The target was a DUF2513 domain-containing protein.

Target sequence: MTLDLDCVRDTLLTLEKWLVLDDDLEFHHLNLDNICRSSEMLKHSKSSIAYTLVLLNEAGFIKCSISYAGPTIYCLLVNRLTYEGHQFLDSIRPQSTWDKIHTICEKTGLKSLATVMEISDMLLPDTLKAAINP

Starting minibinder sequence: SKEREEELENQLEKGVYLFKEMRQVRAALKKARKRKKKGDKKAEKEIAEYLGEFAILRDEYLEAKAIFQSLQ

Computed backbone of the complex, before any changes:
């Protein structure tokens, strides 16, 4: 299953909009259905969104609680964007930056979070810590 | 100009390649550090070699990025 890069960016933007820490210091979680019903996410399939959330969690860009029933995802709750998740989103947020990333990824056929990070770091004046720390 | 745009593209591709190489060396460092922790004596020499390789790649990456940013 290939990662859909537009789904990655759309998912992060949607999560940023709806994930809140309220005045009682409680995180409002989002379940998969909440995310799928967002107008920005309607063009993406449930499986694409779920796969994106799994990979974003593995990359450390979101905090997610994932429960399985055998091979099936039984429950998927998104708690928050991490510090690294906010930083990554900011690097791909500008439309002109995203258009360049998308063009390069289409030309090369490389559609991974690592490739997006590599391209975005080159496009930004500041360097991500991951680029300089062994 | 065409020449400027070609050089921008060249430096972008170089930087992406170098960043990928650094990530591979970092992964190798992680594995070597685990082996050192388990007592593998060959791991210390490998760690030193990987750190040297990383430093070279990092310097080349930062140069490519600096050139790219100056041409943008």
């Amino acid at each position: 299953m290939t990662l859909d890069l537009d789904c990655v960016r759309d998912t992060l933007l949607t999560l940023e909009k709806w994930l809140v820490l309220d005045d009682d210091l409680e995180f409002h979680h989002l379940n998969l259905d909440n995310i799928c019903r967002s107008s920005e996410m309607l063009k993406h399939s449930k499986s694409s969104i779920a796969y994106t959330l799994v990979l974003l969690n593995e990359a450390g860009f979101i905090k997610c609680s994932i429960s399985y029933a055998g091979p099936t995802i039984y429950c998927l709750l998104v708690n928050r964007l991490t510090y690294e998740g906010h930083q990554f989103l900011d690097s791909i947020r500008p439309q002109s930056t995203w258009d360049k990333i998308h063009t390069i990824c289409e030309k090369t056929g490389l559609k991974s979070l690592a490739t997006v990070m590599e391209i975005s770091d080159m496009l930004l004046p500041d360097t991500l810590k991951a680029a300089i720390n062994p | 100009s065409k020449e400027r745009e070609e050089e921008l593209e060249n430096q972008l591709e170089k930087g992406v390649y170098l960043f990928k190489e650094m990530r591979q060396v970092r992964a190798a460092l992680k594995k070597a550090r685990k082996r050192k922790k388990k007592g593998d004596k060959k791991a210390e020499k490998e760690i030193a070699e990987y750190l040297g390789e990383f430093a070279i790649l990092r310097d080349e990456y930062l140069e490519a990025k600096a050139i790219f940013q100056s041409l943008q």

All structures and outcomes described here were computed, and none was measured in an experiment.

The first mutant, carrying Glu13Val and Lys65Arg in the binder, was predicted to bind more weakly than the starting sequence. Glu13, on helix 1, had made no stable contact, whereas Lys65, on helix 2, had formed a salt bridge with target Asp121 and hydrogen bonds to Thr127 and the nearby target backbone. The mutant could not be placed reliably on the target, so its contacts offered no explanation. The starting design remained the parent sequence.

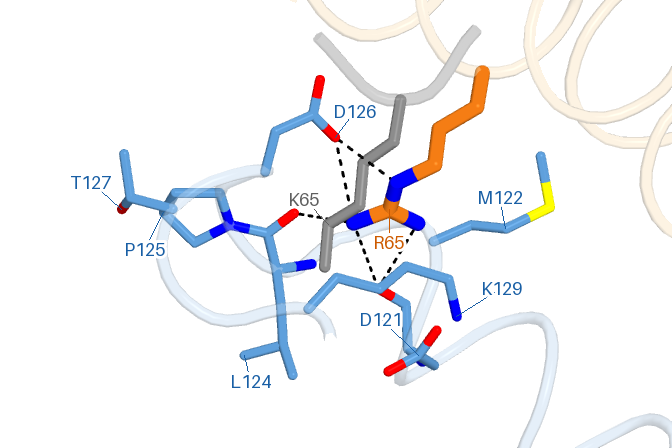
Lys65Arg near target Asp121 and Asp126, with the old side chain in gray, the new one in orange and target residues in blue. These views use one predicted model apiece and draw its polar contacts as dashes; the description keeps to bonds found in a majority of the models.

Val16Leu with Tyr61Phe gave a much poorer predicted binder. Val16 had rested against target Glu118 and Ile119, while Tyr61 had hydrogen-bonded to target Asp121 and touched Met122. The mutant's binding mode was uncertain. Leucine may have crowded the interface, or removal of the tyrosine hydroxyl may have been costly.

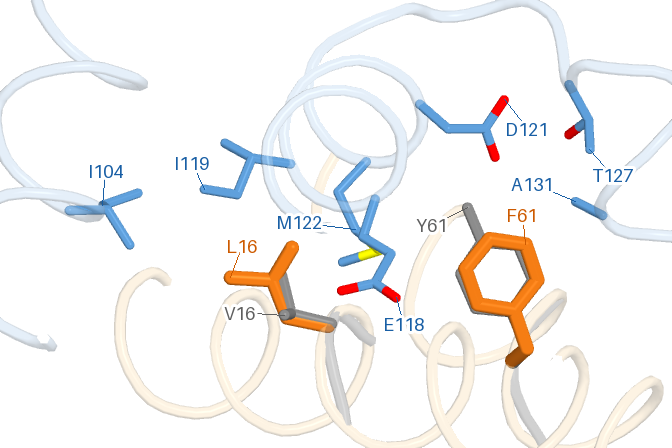
Val16Leu and Tyr61Phe laid onto the parent's pose, near target Glu118, Ile119, Asp121 and Met122.

The combination of Lys65Arg and Phe68Ile was predicted to bind far more tightly and became the parent sequence. Arg65 gave up some of lysine's hydrogen bonds but formed salt bridges with target Asp121 and Asp126, despite the like charge of Lys129 nearby. Ile68 stayed against target Met122 and withdrew from Leu123, which now met binder Leu12. Helix 1 also gained packing against target Lys100 and Ile104, while losing some contact with Glu118. The smaller residue at 68 may have let the helices settle differently, although neither mutation was tested alone.

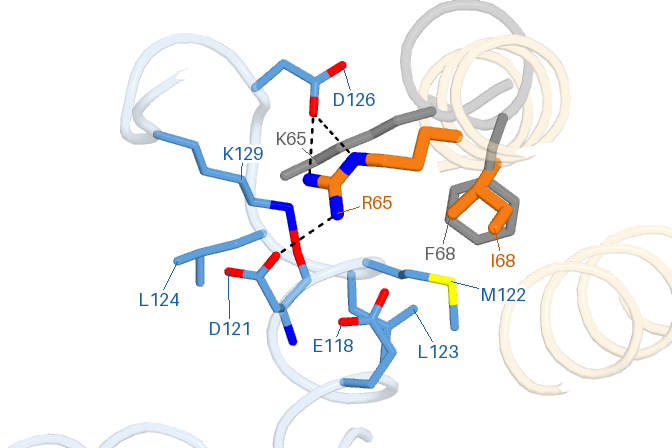
Lys65Arg and Phe68Ile beside target Asp121, Met122, Leu123 and Asp126.

A mutant bearing Glu13Val and Phe19Leu outperformed this new parent in silico, and both mutations were carried forward. Glu13 had touched only Thr108 of the target, whereas valine also reached Ile104 and Lys107. A compact nonpolar side chain plausibly suited the hydrocarbon parts of these residues. Leu19 lay against target Glu118 as phenylalanine had, and binder Arg23 regained a salt bridge to that glutamate, so either mutation could have contributed.

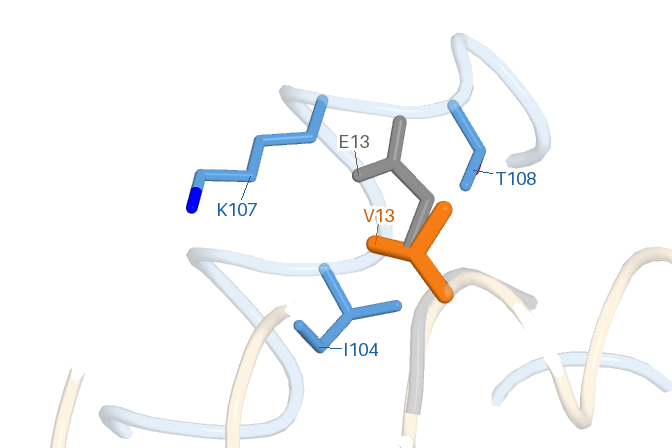
Glu13Val with target Ile104, Lys107 and Thr108.

With Phe54Trp and Ile68Lys, both on helix 2, the design was expected to be a much weaker binder. Phe54 had covered the target loop from Ile132 to Pro134, and Ile68 had contacted target Met122. No dependable complex emerged. The larger indole may have fitted the loop poorly, or lysine may have brought charge into a nonpolar contact.

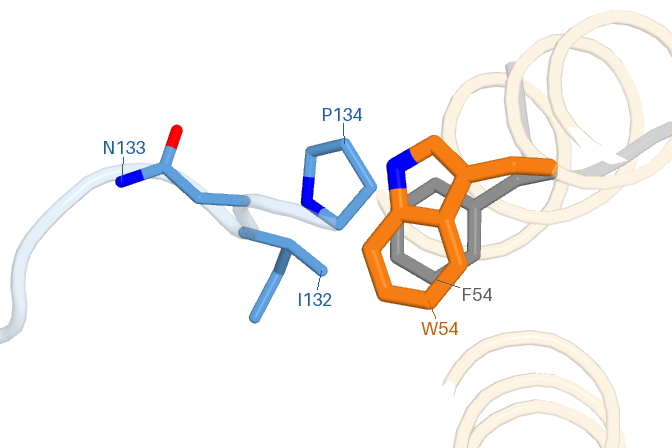
Phe54Trp beside target Ile132, Asn133 and Pro134.

Leu12Met together with Gln69Asn was predicted to bind worse. Methionine preserved the packing against target Ile104, Met122 and Leu123. Asparagine, however, lost the hydrogen bonds that Gln69 had made to the target backbone at Met122 and Leu124, and only grazed Pro125. Being one methylene shorter, it probably could not deliver its amide to the same place.

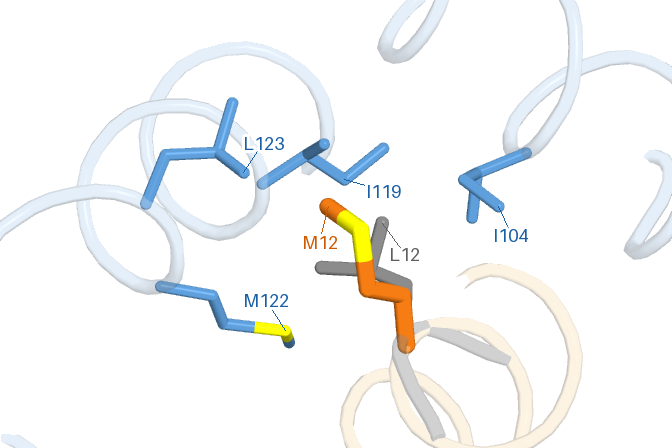
Leu12Met among target Ile104, Ile119, Met122 and Leu123.

Arg65Lys and Gln72Ile left predicted binding about the same, and the parent sequence was retained. Lysine kept the salt bridge to target Asp121 and recovered its earlier hydrogen bonds to the adjoining loop. At the binder's C terminus, Ile72 still touched target Leu123 but could not hydrogen-bond to its backbone. The tolerance of lysine hinted that the earlier large gain owed more to Phe68Ile than to Lys65Arg.

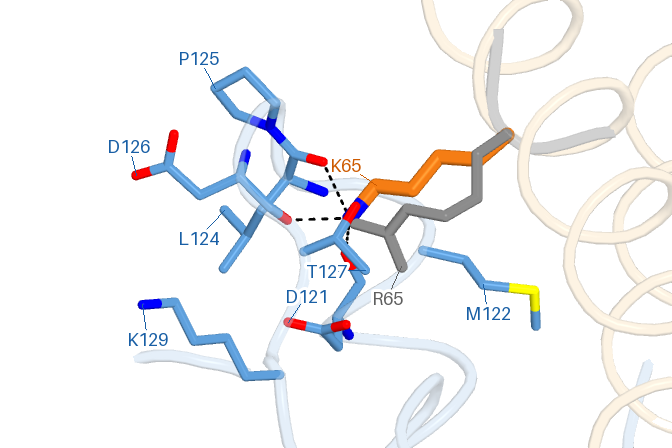
Arg65Lys near target Asp121, Leu124, Asp126 and Thr127.

The mutant with Leu29Phe and Arg65Ile roughly matched the parent in silico and was not adopted. Phe29 met target Pro134 just as leucine had. Ile65 gave up the salt bridge to target Asp121, but it packed against Met122 and Thr127 and removed a positive charge from the vicinity of Lys129. These effects may have offset one another.

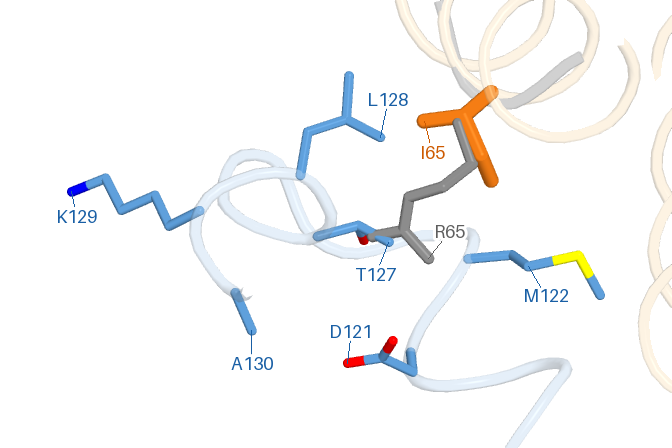
Arg65Ile with target Asp121, Met122, Thr127 and Lys129.

Introducing Leu19Phe and Gln69Leu produced a poorer predicted binder. Phe19 kept its contact with target Glu118 and added Ala131, although binder Arg23 lost its salt bridge. Leu69 still lay against target Pro125 but had no amide with which to bond to the backbone. Taken with the asparagine mutant, this suggested that position 69 benefited from both the length and the polarity of glutamine.

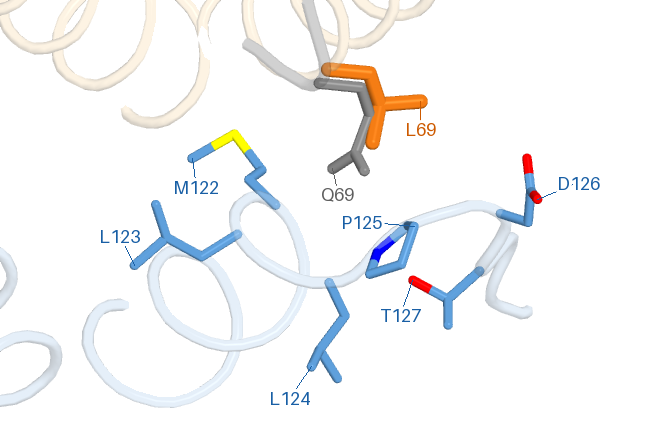
Gln69Leu beside target Met122, Leu124 and Pro125.

Leu12Glu paired with Gly15Trp was predicted to bind far more weakly. Leu12 had occupied the hydrophobic patch formed by target Ile104, Met122 and Leu123, and Gly15 had sat at the edge of Met122. The mutant had no well-defined position on the target. Burying a carboxylate would be costly, as could forcing an indole into the space beside a glycine, and either might have disrupted the interface.

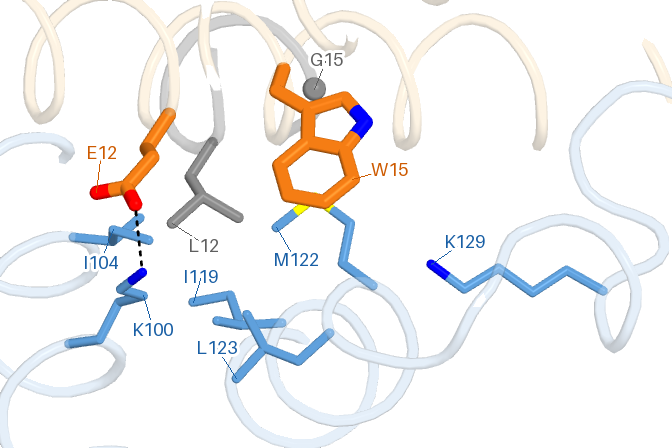
Leu12Glu and Gly15Trp near target Ile104, Met122 and Leu123.

The Arg58Val and Gln72Thr mutant underperformed the parent in silico. Arg58 had only brushed target Ile132, and valine made no lasting contact. Thr72 lost glutamine's hydrogen bond to the backbone of target Leu123 and most of the packing there. The reduced packing was a plausible cause, since isoleucine had been tolerated without the hydrogen bond.

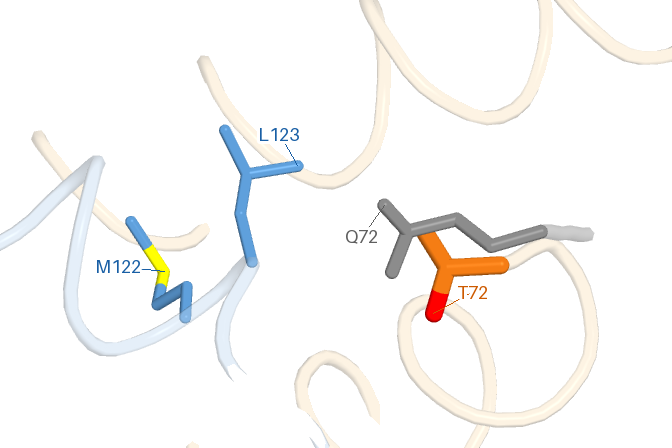
Gln72Thr beside target Met122 and Leu123.

Glu5Gln with Tyr61His made no appreciable difference to predicted binding. Residue 5 remained at the fringe of target Lys100, while His61 kept tyrosine's contact with target Met122 and lost that with Ile132. Tyrosine therefore appeared replaceable in this background, at least by another polar ring.

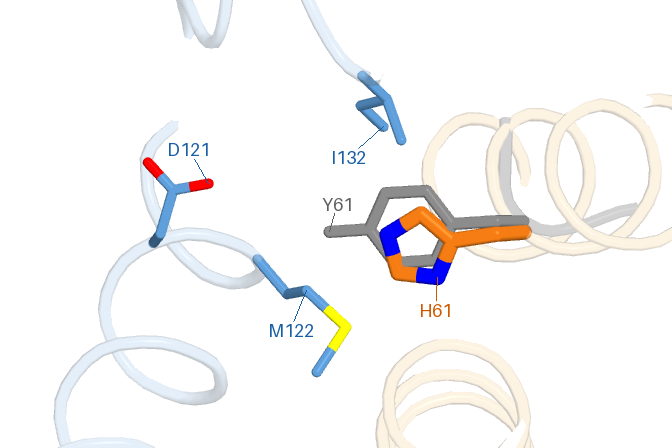
Tyr61His with target Asp121, Met122 and Ile132.

A mutant combining Val16Ser and Leu51Lys was predicted to bind much worse. Val16 had packed against target Thr115 and Ile119, whereas serine made only glancing contacts. Leu51 had rested on target Pro134, and lysine did not maintain that interaction. Each mutation put a polar side chain in place of hydrophobic packing, so both may have shared in the loss.

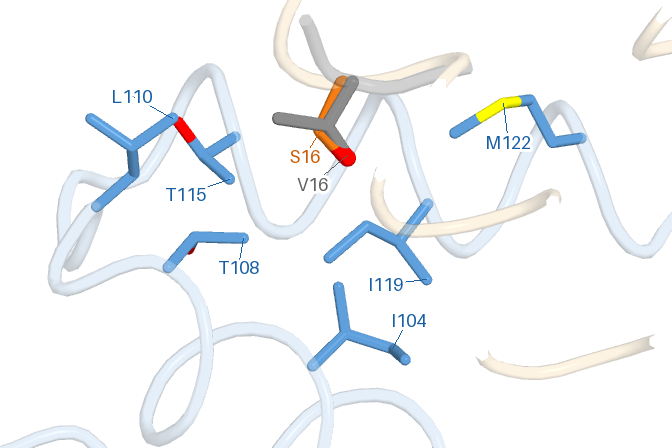
Val16Ser among target Ile104, Thr115, Ile119 and Met122.

With Leu12Met and Gln72Leu, the design was expected to bind about as well as the parent sequence, which stayed in place. Met12 contacted target Ile104 and Leu123, while binder Val16 took up contact with Met122. Leu72 packed against target Leu123 without a hydrogen bond. The apparent tolerance of methionine strengthened the suspicion that Gln69Asn had caused the decline when it accompanied Leu12Met.

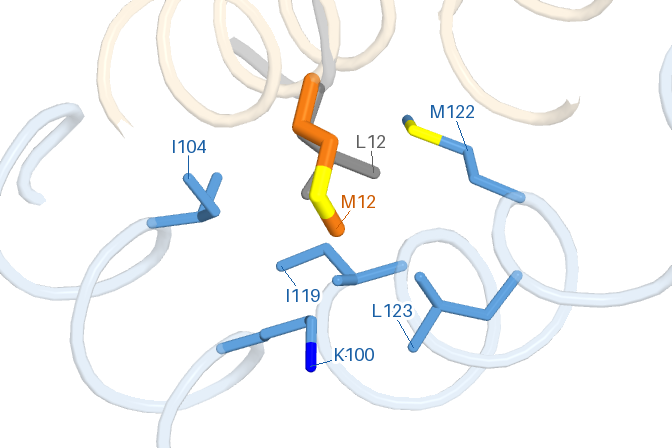
Leu12Met with target Lys100, Ile104, Met122 and Leu123.

Leu12Lys and Phe54Trp yielded a far poorer predicted binder, for which no reliable complex was obtained. Lysine put a charge where Leu12 had met the target's hydrophobic patch, and tryptophan enlarged the ring that had lain along target Ile132 to Pro134. A charge at 12 and tryptophan at 54 had each appeared in an earlier large loss, so their effects could not be separated.

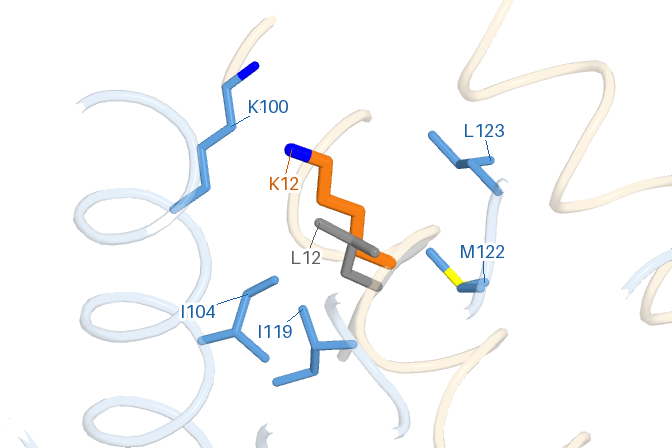
Leu12Lys near target Ile104, Ile119, Met122 and Leu123.

The pairing of Glu5Asn and Arg58Ala performed much like the parent in silico and was set aside. Asn5 turned a marginal contact with target Lys100 into a hydrogen bond, while Ala58 lost arginine's light touch on target Ile132. Arg58 thus seemed to contribute little, which pointed toward Gln72Thr as the liability in the mutant that had carried Arg58Val.

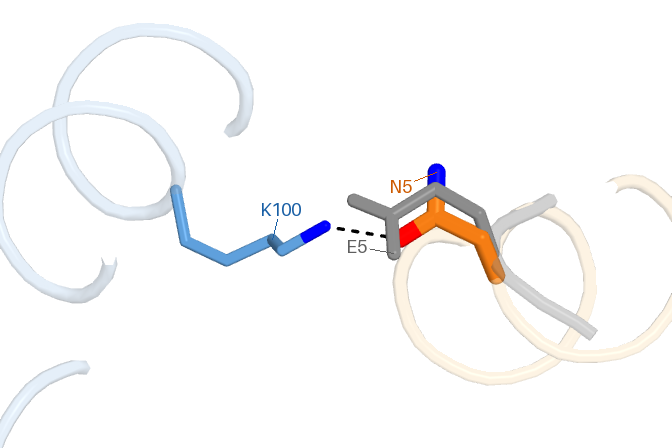
Glu5Asn beside target Lys100.

Glu9Asp with Leu19Phe was expected to be a stronger binder, and this mutant became the parent sequence. Glu9 had formed a salt bridge with target Lys107. The shorter aspartate paired with Lys100 as well and stayed against Ile104, while binder Glu5 also formed a salt bridge with Lys100. Residue 19 contacted target Glu118 before and after. Because Leu19Phe had earlier appeared in a poorer predicted binder, better charge pairing was the likelier explanation, though Glu9Asp was never isolated.

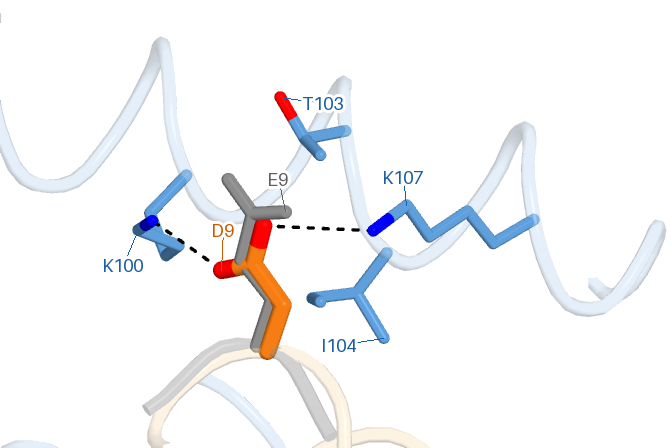
Glu9Asp with target Lys100, Ile104 and Lys107.

Against this parent, Phe19Tyr with Arg65Asn was predicted to bind more weakly. Tyrosine preserved the packing against target Glu118. Asn65 lost the salt bridges to target Asp121 and Asp126 and scarcely reached Met122. Unlike isoleucine at this position, it seemed to offer no substantial packing in return for the lost charge.

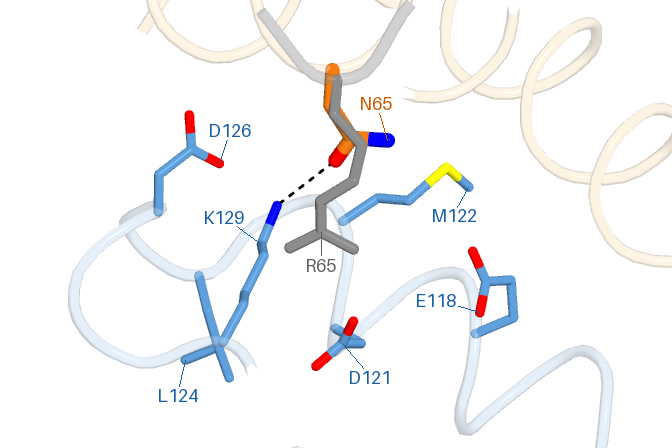
Arg65Asn near target Asp121, Met122 and Asp126.

The mutant containing Gly15Ala and Leu51Ala underperformed in silico. Ala15 made fuller contact with target Met122 than glycine had, but Ala51 no longer reached target Pro134. Binder Arg26 also lost its hold on target Asn133 and Pro134, and binder Phe54 parted from Ile132. Leu51 may therefore have helped to seat this whole stretch of the target loop.

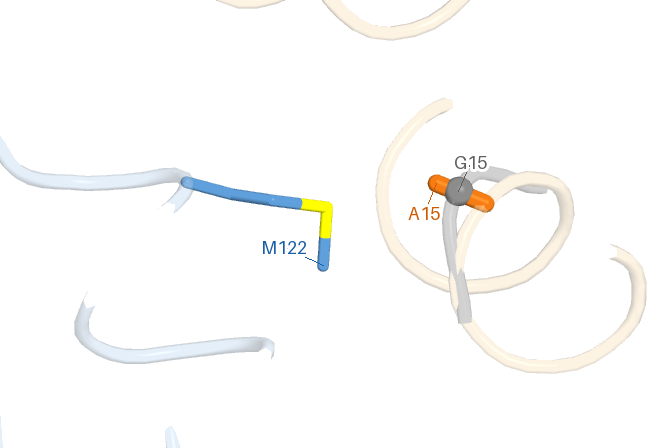
Gly15Ala beside target Met122.

The best design overall carried Glu9Asp, Glu13Val, Lys65Arg and Phe68Ile, with position 19 restored to phenylalanine. It was predicted to bind far more tightly than the starting sequence, and its interface was modelled with confidence.

Final sequence: SKEREEELDNQLVKGVYLFKEMRQVRAALKKARKRKKKGDKKAEKEIAEYLGEFAILRDEYLEARAIIQSLQ

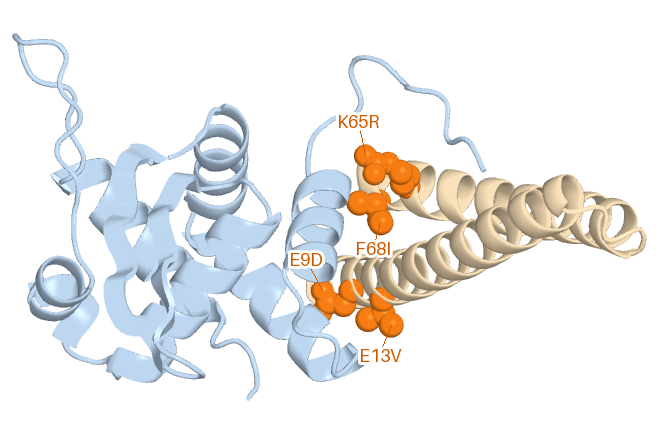
The final complex, with the target in pale blue, the binder in pale orange and side chains that differ from the start as orange spheres.

Because mutations came in pairs, the preferences of individual positions remained inferences. The predictions favored a nonpolar face on helix 1, with leucine or methionine at 12 and valine at 13 and 16, covering target Ile104, Thr108, Ile119, Met122 and Leu123. Isoleucine at binder position 68 adjoined this patch from helix 2. At the target loop from Ile132 to Pro134, they favored hydrophobic packing by binder Leu51 and Phe54.

Around these patches, the preferred binder had aspartate at 9 to meet target Lys100 and Lys107, and glutamine at 69 to reach the target backbone. Position 65 accepted either a long basic side chain facing target Asp121 or an isoleucine that packed nearby, and position 72 accepted glutamine, leucine or isoleucine against target Leu123. The predictions disfavored mutants with charge at 12, 51 or 68, tryptophan at 15 or 54, serine or leucine at 16, leucine at 69, or side chains too short to reach the target from 51, 65, 69 or 72.